Researcher: The target is a putative oxidoreductase from Mycobacteriales.

Target sequence: MIDVNLTGAWHTAKAAIPHLKDRGRGGSIIFINSTGGLTGVENIGHYVAAKHGLVGLMRSLALELASDRIRVNSVHPGSVDTDMIQNEATYAIFAPDLHEGARNRESLAVRFQSANALPIPWMEPRDISNAVLWLASEESRNMTGVALPVDAGQMAK

Starting binder sequence: MSDREKADAFQKKLDERFGPDFTVRIVAVSIEDGSFVAAVAVYDKETGELIALAIVDMDSEFVRQ

Backbone model:
């Protein structure tokens, strides 16, 4: 029962690796994961299992590709201001004590913020882009096998 | 939405996320039951150098909107 996302990530990575490896000049592979790959989340166990499995795949590839000077890391976003979290189903999870008419972006911002250490409810997609681009760059040249949270400190709590 | 329309929308979102200094190309996909995972090659636009691969699921926080 391997989630399609885990198998799909493995197959696409395997197909793409020769693009870096055949160049012989190193490179960087970044898996876009989730905080669900680092911690448990109720009622979505298949998603959580697949995302945790991606960490294992990332670390195995990091070791296998190190001699080619190819670094392999993952980025683990927390709550990001997209339609993934800005919806009633997600709102009901974070504010089950509010009735549907009281669940909105403003009331949910308070609840999302309480999950974070930094005093913000969510990140912007640009915050994730910055982490990915940094891991792609030579500034991170000694980082491999790292699961990097971009989560406003959620995982530190 | 057709598969071509989905791929075009995904490409536009990738271009937005990586910004104007990079060219991004989808080099592999895996599609199953509405799940869409891509390997994306990232090139430095000025040098043409392939610098990275990103493994991205279409439903991820990175590309949703």
């Amino acid at each position: 029962m391997i989630d399609v996302n885990l198998t799909g990530a493995w197959h696409t990575a395997k197909a793409a690796i020769p693009h870096l490896k055949d160049r012989g000049r190193g490179g960087s592979i970044i898996f876009i994961n989730s905080t669900g790959g680092l911690t448990g989340v109720e009622n979505i166990g298949h998603y959580v299992a697949a995302k945790h499995g991606l960490v294992g795949l990332m670390r195995s590839l990091a070791l296998e590709l190190a001699s080619d000077r190819i670094r392999v890391n993952s980025v683990h976003p927390g709550s990001v201001d997209t339609d993934m979290i800005q919806n009633e189903a997600t709102y009901a999870i974070f504010a089950p004590d509010l009735h549907e008419g009281a669940r909105n972006r403003e009331s949910l911002a308070v609840r999302f913020q309480s999950a974070n250490a930094l005093p913000i409810p969510w990140m912007e997609p640009r915050d994730i882009s910055n982490a990915v681009l940094w891991l792609a760059s030579e500034e991170s040249r000694n980082m491999t096998g790292v699961a990097l949270p971009v989560d406003a400190g959620q995982m530190a709590k | 939405m057709s598969d071509r329309e989905k791929a075009d929308a995904f490409q536009k979102k990738l271009d937005e996320r990586f910004g104007p200094d990079f060219t991004v190309r989808i080099v592999a996909v895996s599609i199953e039951d509405g799940s869409f995972v891509a390997a994306v090659a990232v090139y430095d636009k000025e040098t043409g150098e392939l610098i990275a691969l990103a493994i991205v699921d279409m439903d991820s926080e990175f590309v949703r909107q």

Modeller: Every structure and binding change here is computed by a model rather than measured.

Researcher: The first step is A28→L, in the binder's first strand, where the alanine rests against target T12. What is the predicted consequence for binding?

Modeller: Greatly reduced binding. The leucine finds no steady contact and the binder shifts, with its helix gaining contacts on target L133 but losing P125, S129 and V132. The larger side chain probably cannot fit the original pose. The starting design remains the running best.

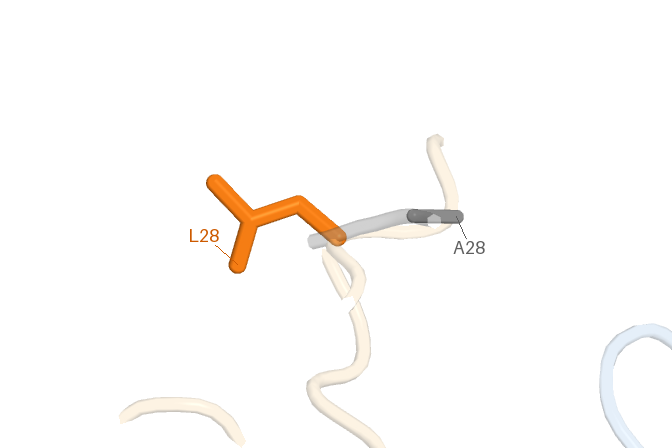
A28→L with the old binder laid onto the new pose and no target residue near enough to draw; close-ups show old side chains gray, new ones orange and target residues blue. Dashes in these pictures mark polar contacts in a single prediction; the text counts only contacts that most of the models share.

Researcher: Next is R17→K + F62→A. Binder R17, in the helix, touches target P125 and makes a backbone hydrogen bond with S129, while F62, in a loop, lies against target I32, I128 and S129. Is this likely to hurt?

Modeller: Yes, it is predicted to hurt badly, and no reliable pose emerges. Removing an aromatic ring from a largely hydrophobic patch is a plausible cause, but the two swaps cannot be separated.

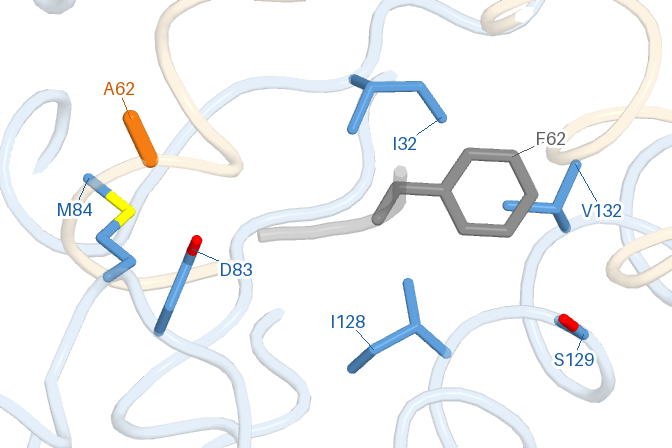
F62→A laid onto the earlier pose, with target I32, D83, M84, I128, S129 and V132.

Researcher: Binder V56, in the third strand, contacts target I32. True or false: V56→A changes binding very little.

Modeller: False; predicted binding deteriorates sharply, with no dependable placement. Alanine offers less surface to I32 and favors strands less than valine does, and either could matter.

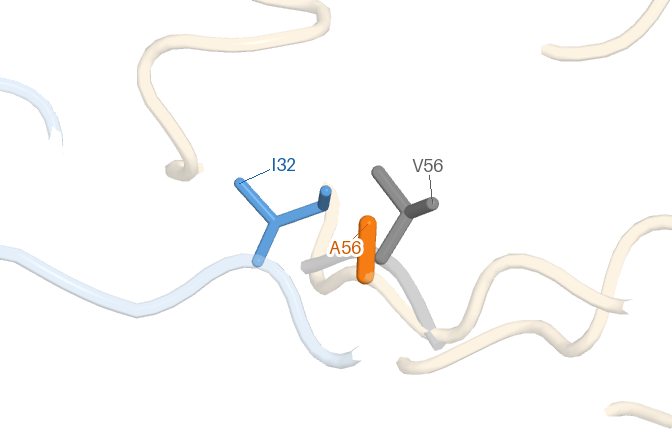
V56→A beside target I32.

Researcher: Binder E32, in the first strand, touches target V4, and E49, in the third, forms salt bridges with target R23 and R25. Does the binder bind better with E32→N + E49→Q?

Modeller: No, it is expected to bind far worse. N32 still meets V4, but Q49 only grazes R25, and binder R64 leaves target T82. Losing the charge that pairs with the arginines is the likelier problem, though neither swap appears alone.

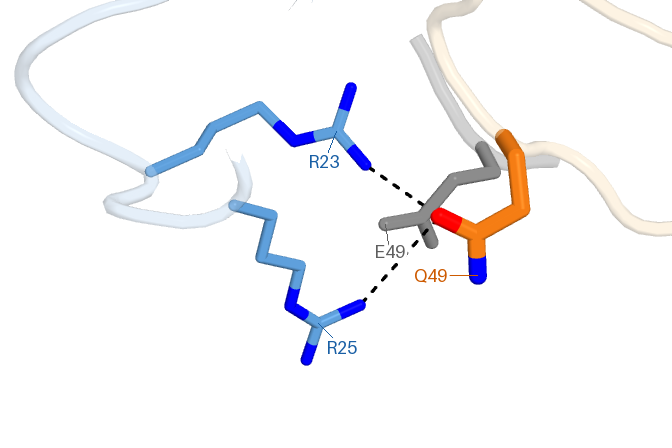
E49→Q with target R23 and R25.

Researcher: Now F22→M, in the loop after the binder's helix, where the ring sits against target L133. Stronger or weaker?

Modeller: Much weaker, by prediction. Methionine still reaches L133, and binder I51 gains target A136, but binder F18 loses L133, and E61 and R64 lose target V80 and T82. A rigid ring may brace this region better than a flexible chain.

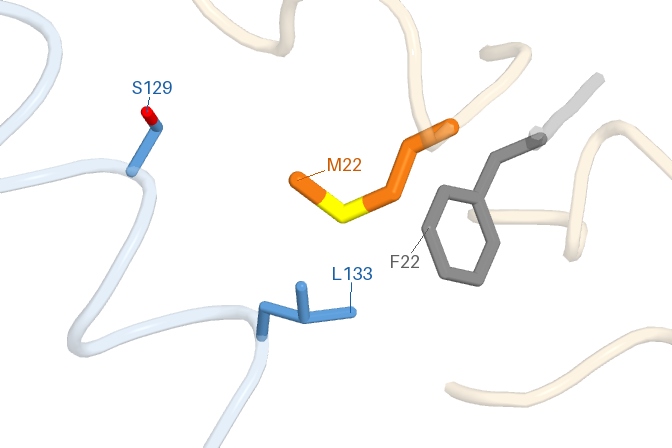
F22→M with target S129 and L133.

Researcher: Take E49→Y + L50→W, in the binder's third strand. E49 pairs with target R23 and R25; L50 nestles against target H19, L20 and R23 and has a backbone hydrogen bond with R23. Sum up the effect.

Modeller: Greatly reduced binding in the model, which cannot settle on a pose. The lost charge, crowding from adjacent bulky rings, or both could be responsible. The running best is still the starting design.

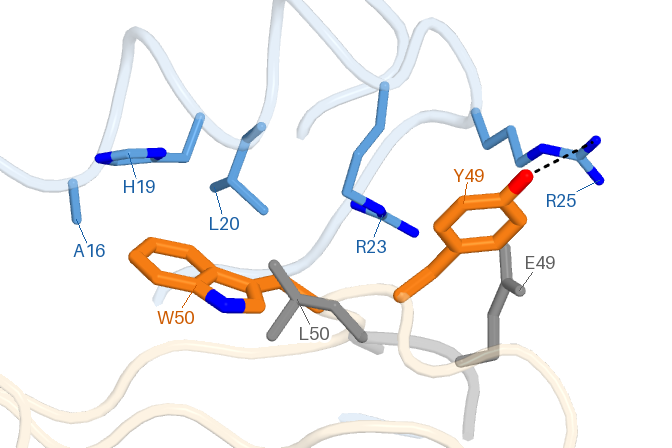
E49→Y + L50→W with target A16, H19, L20, R23 and R25.

Researcher: What about S30→Y + F62→W? Binder S30, in the first strand, touches target G8, and F62 meets target I32, I128 and S129. Is that likely to harm the interaction?

Modeller: No, it is predicted to help. Y30 spreads over target V4, T7, G8 and H11. W62 keeps the old contacts, adds target P125 and V132, and hydrogen bonds to S129, although binder R64 lets go of target T82 and D83. Glycine's lack of a side chain may leave room for the tyrosine, and tryptophan seems to fill its patch more fully. Neither earns the credit alone, and both carry forward into the new running best.

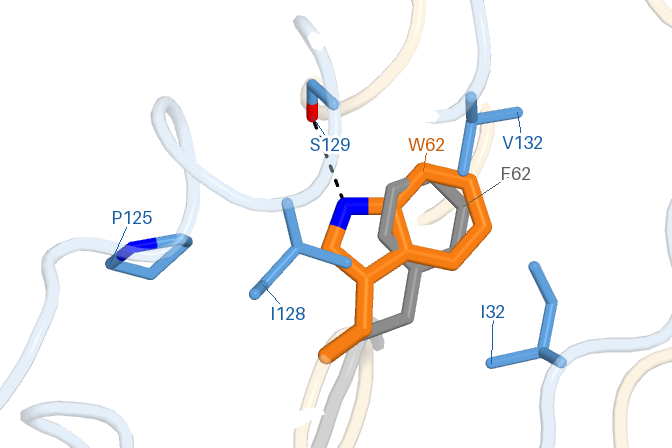
F62→W with target I32, P125, I128, S129 and V132.

Researcher: Back to binder E32, which lies against target V4. True or false: compared with the running best, E32→W changes binding very little.

Modeller: True, as modelled. The tryptophan keeps V4 and adds target D3, but this spot may be too exposed to reward extra bulk. The running best keeps E32.

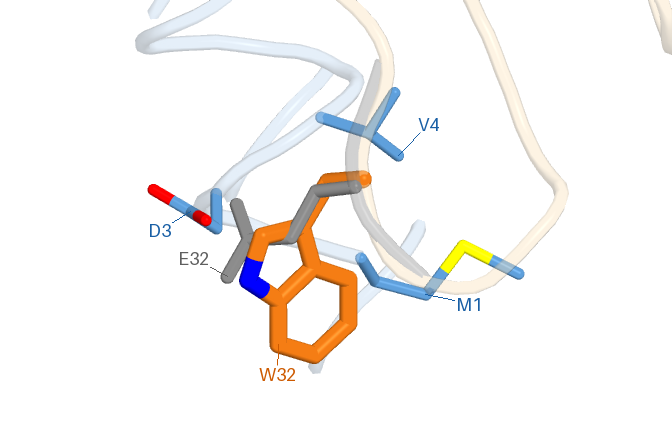
E32→W with target M1, D3 and V4.

Researcher: Binder A52, in the third strand, fits against target S28 and A136. Does A52→D bind better?

Modeller: No, far worse in the prediction, with no trustworthy pose. Aspartate probably forces a charge into a tight space where it must shed water without gaining a countercharge.

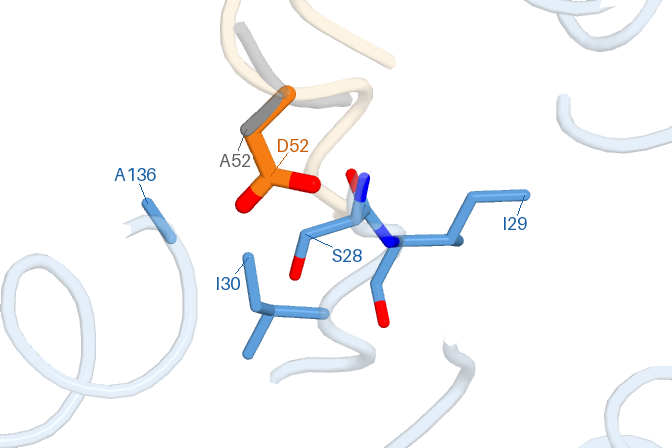
A52→D laid onto the earlier pose, with target S28, I29, I30 and A136.

Researcher: Its neighbor L53 contacts target A16, L20 and I29, and pairs backbone to backbone with target S28 and I30. Is L53→G stronger or weaker?

Modeller: Predicted to be much weaker. The backbone hydrogen bonds survive, but the side-chain packing vanishes. Binder V27 and L50 also lose target H19, and V37 loses target A9. Strand pairing apparently needs the hydrophobic packing beside it.

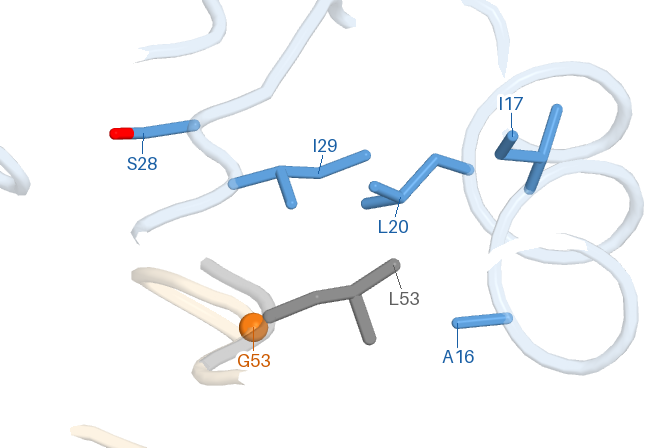
L53→G with target A16, I17, L20, S28 and I29.

Researcher: And L53→N, replacing that same leucine against target A16, L20 and I29? What is the consequence?

Modeller: Strongly reduced predicted binding, and the binder cannot be placed reliably. Asparagine is near leucine in size, but its polar amide probably suits this greasy pocket poorly.

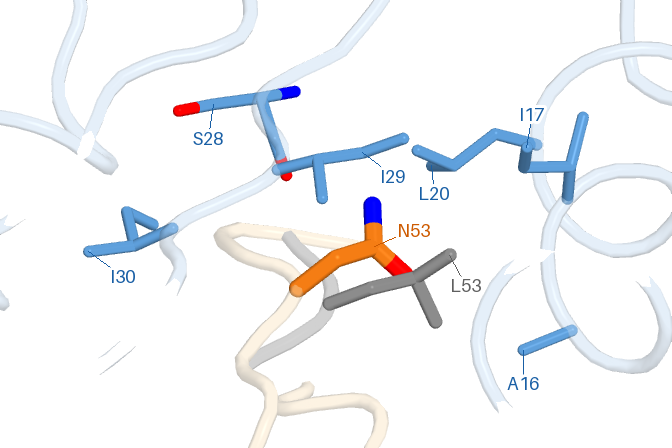
L53→N laid onto the earlier pose, with target A16, I17, L20, S28, I29 and I30.

Researcher: Consider R17→K + L53→F. Binder R17 meets target P125 and S129, and L53 occupies the pocket just described. Is the pair likely to hurt?

Modeller: Yes, a large loss is predicted. K17 retains the arginine's contacts. F53 keeps the strand pairing, A16 and L20, but trades target I29 for H19, and binder V37 loses target A9. That suggests the ring is the wrong shape for the pocket, although the lysine may contribute.

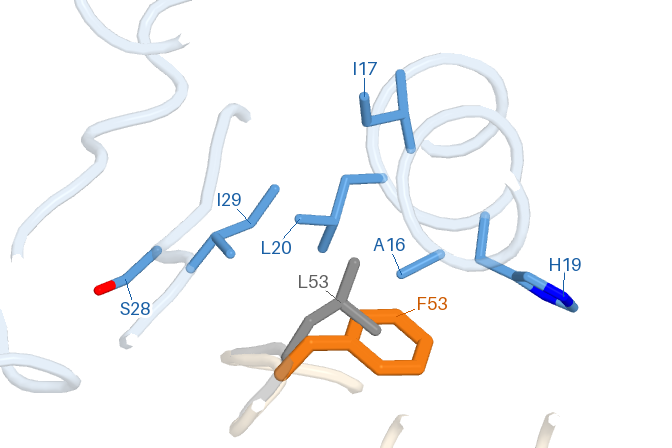
L53→F with target A16, I17, H19, L20, S28 and I29.

Researcher: Now R17→I + W62→H. Binder R17 again contacts target P125 and S129, while W62 covers target I32, P125, I128, S129 and V132. True or false: binding hardly changes.

Modeller: False; modelled binding deteriorates greatly, and no convincing pose is found. Histidine is smaller and more polar than tryptophan, and isoleucine lacks arginine's reach and charge. Either or both could be the cause.

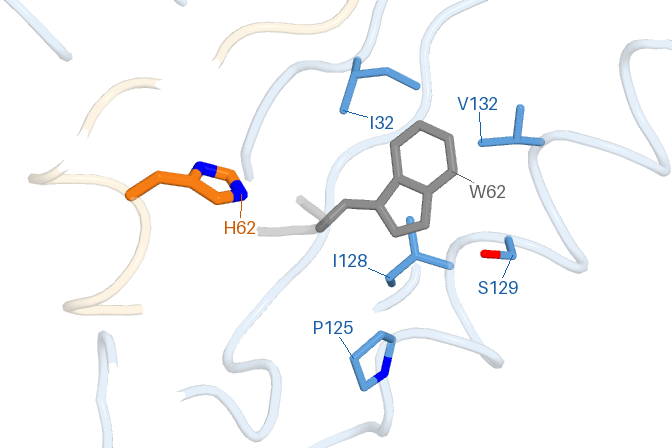
W62→H laid onto the earlier pose, with target I32, P125, I128, S129 and V132.

Researcher: Binder V42, in the second strand, has no steady contact with the target. Does the binder bind better with V42→L?

Modeller: Yes, it is predicted to bind better. The leucine only brushes target V132, but binder D21 gains a salt bridge with target R126 and contact with L133, and F22 gains target A136. Meanwhile binder R17 loses its hydrogen bond with target S129, F18 loses L133, and E61 loses V80. The benefit may be indirect, with leucine adjusting how the binder's helix sits. This swap joins the running best.

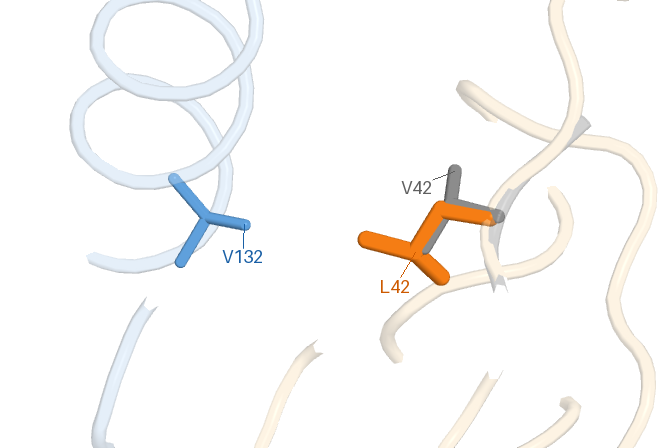
V42→L beside target V132.

Researcher: In the same binder strand, A38 just skims target T12. Is A38→S stronger or weaker?

Modeller: Much weaker, according to the model. Serine skims T12 in the same way, so the contacts don't explain the loss.

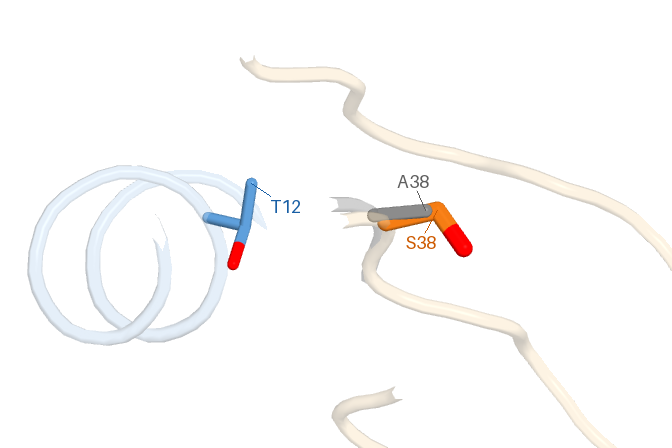
A38→S beside target T12.

Researcher: Next comes L50→S on the running best, where this binder leucine rests against target H19, L20 and R23. Summarise the effect.

Modeller: Greatly reduced binding is predicted. Serine touches and hydrogen bonds to H19 and has a backbone hydrogen bond with R23, but it no longer packs against L20 or R23. Binder A41 gains H19 while V27 loses it. The polar bonds apparently cannot replace leucine's hydrophobic cover.

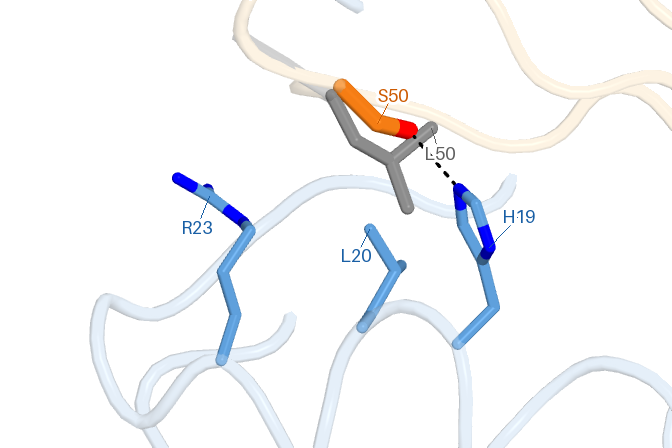
L50→S with target H19, L20 and R23.

Researcher: Is L50→E, replacing the same leucine beside target H19, L20 and R23, likely to hurt?

Modeller: Yes, it is expected to hurt a great deal. Glutamate hydrogen bonds to H19 and stays against R23, but makes no salt bridge and loses L20. Binder V27 leaves target A16 and H19, and binder I51 loses its backbone pairing with target S28. As with serine, a polar group seems a poor substitute here.

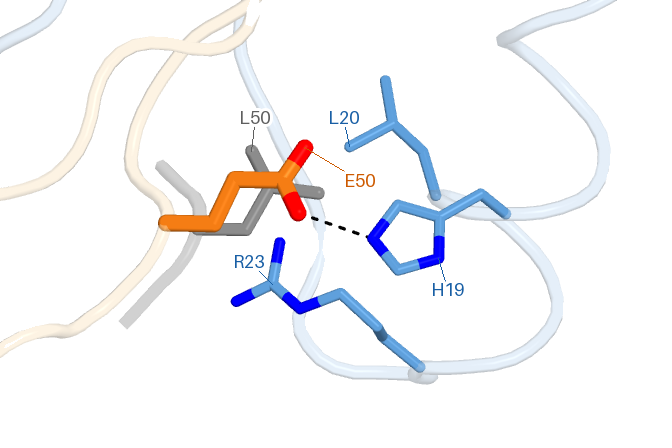
L50→E with target H19, L20 and R23.

Researcher: Take D21→W + R64→V. Binder D21, in the helix, forms a salt bridge with target R126 and touches L133; R64, in a loop, touches target M84. True or false: binding changes very little.

Modeller: False; predicted binding falls steeply. W21 keeps L133 and V64 keeps M84, but the salt bridge disappears. Binder F22, V27 and S35 also lose target A136, A16 and V4, respectively. The missing charge pair is a reasonable suspect, though neither swap is isolated.

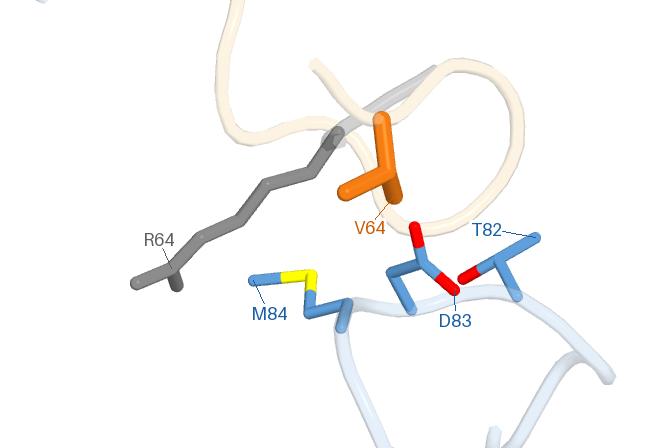
R64→V with target T82, D83 and M84.

Researcher: Which design comes out best overall?

Modeller: The one carrying S30→Y + V42→L + F62→W. It has a confidently modelled interface and is predicted to bind far better than the start.

Its sequence is: MSDREKADAFQKKLDERFGPDFTVRIVAVYIEDGSFVAAVALYDKETGELIALAIVDMDSEWVRQ

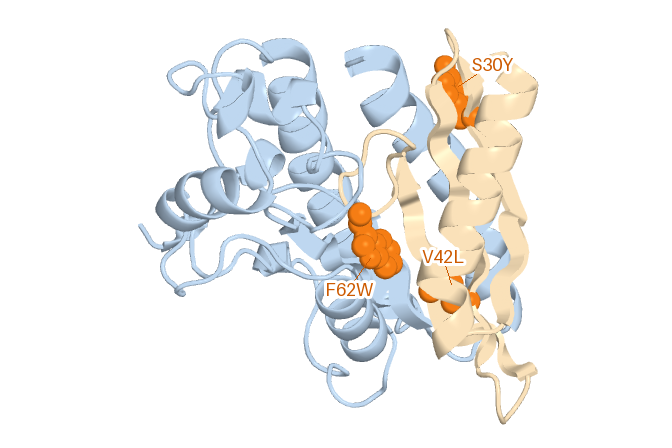
The final complex, with the target pale blue, the binder pale orange and side chains that differ from the start as orange spheres.

Researcher: What does this target want from a binder?

Modeller: The predictions favor a strand that pairs with the target's edge strand, through binder I51, L53 and I55 against target S28, I30 and I32, backed by closely fitted hydrophobic side chains. On the binder, that means leucine at 50 and 53 against the target helix around L20, valine at 56 against target I32, and small alanines at 28 and 52.

Around that core, they favor phenylalanine at binder 22 against target L133, and leucine at 42, which probably helps indirectly. Tyrosine at 30 over target G8 and tryptophan at 62 between target I32 and V132 are favored as a pair. Acidic residues at binder 21 and 49, facing target R126 and R23, look worth keeping, though that evidence comes only from paired swaps. Binder position 32 accepts either glutamate or tryptophan.

The predictions argue against polar groups at binder 38, 50, 52 and 53, extra bulk at 28, and trimming 53 or 56. A new hydrogen bond is not expected to repay lost hydrophobic packing at position 50.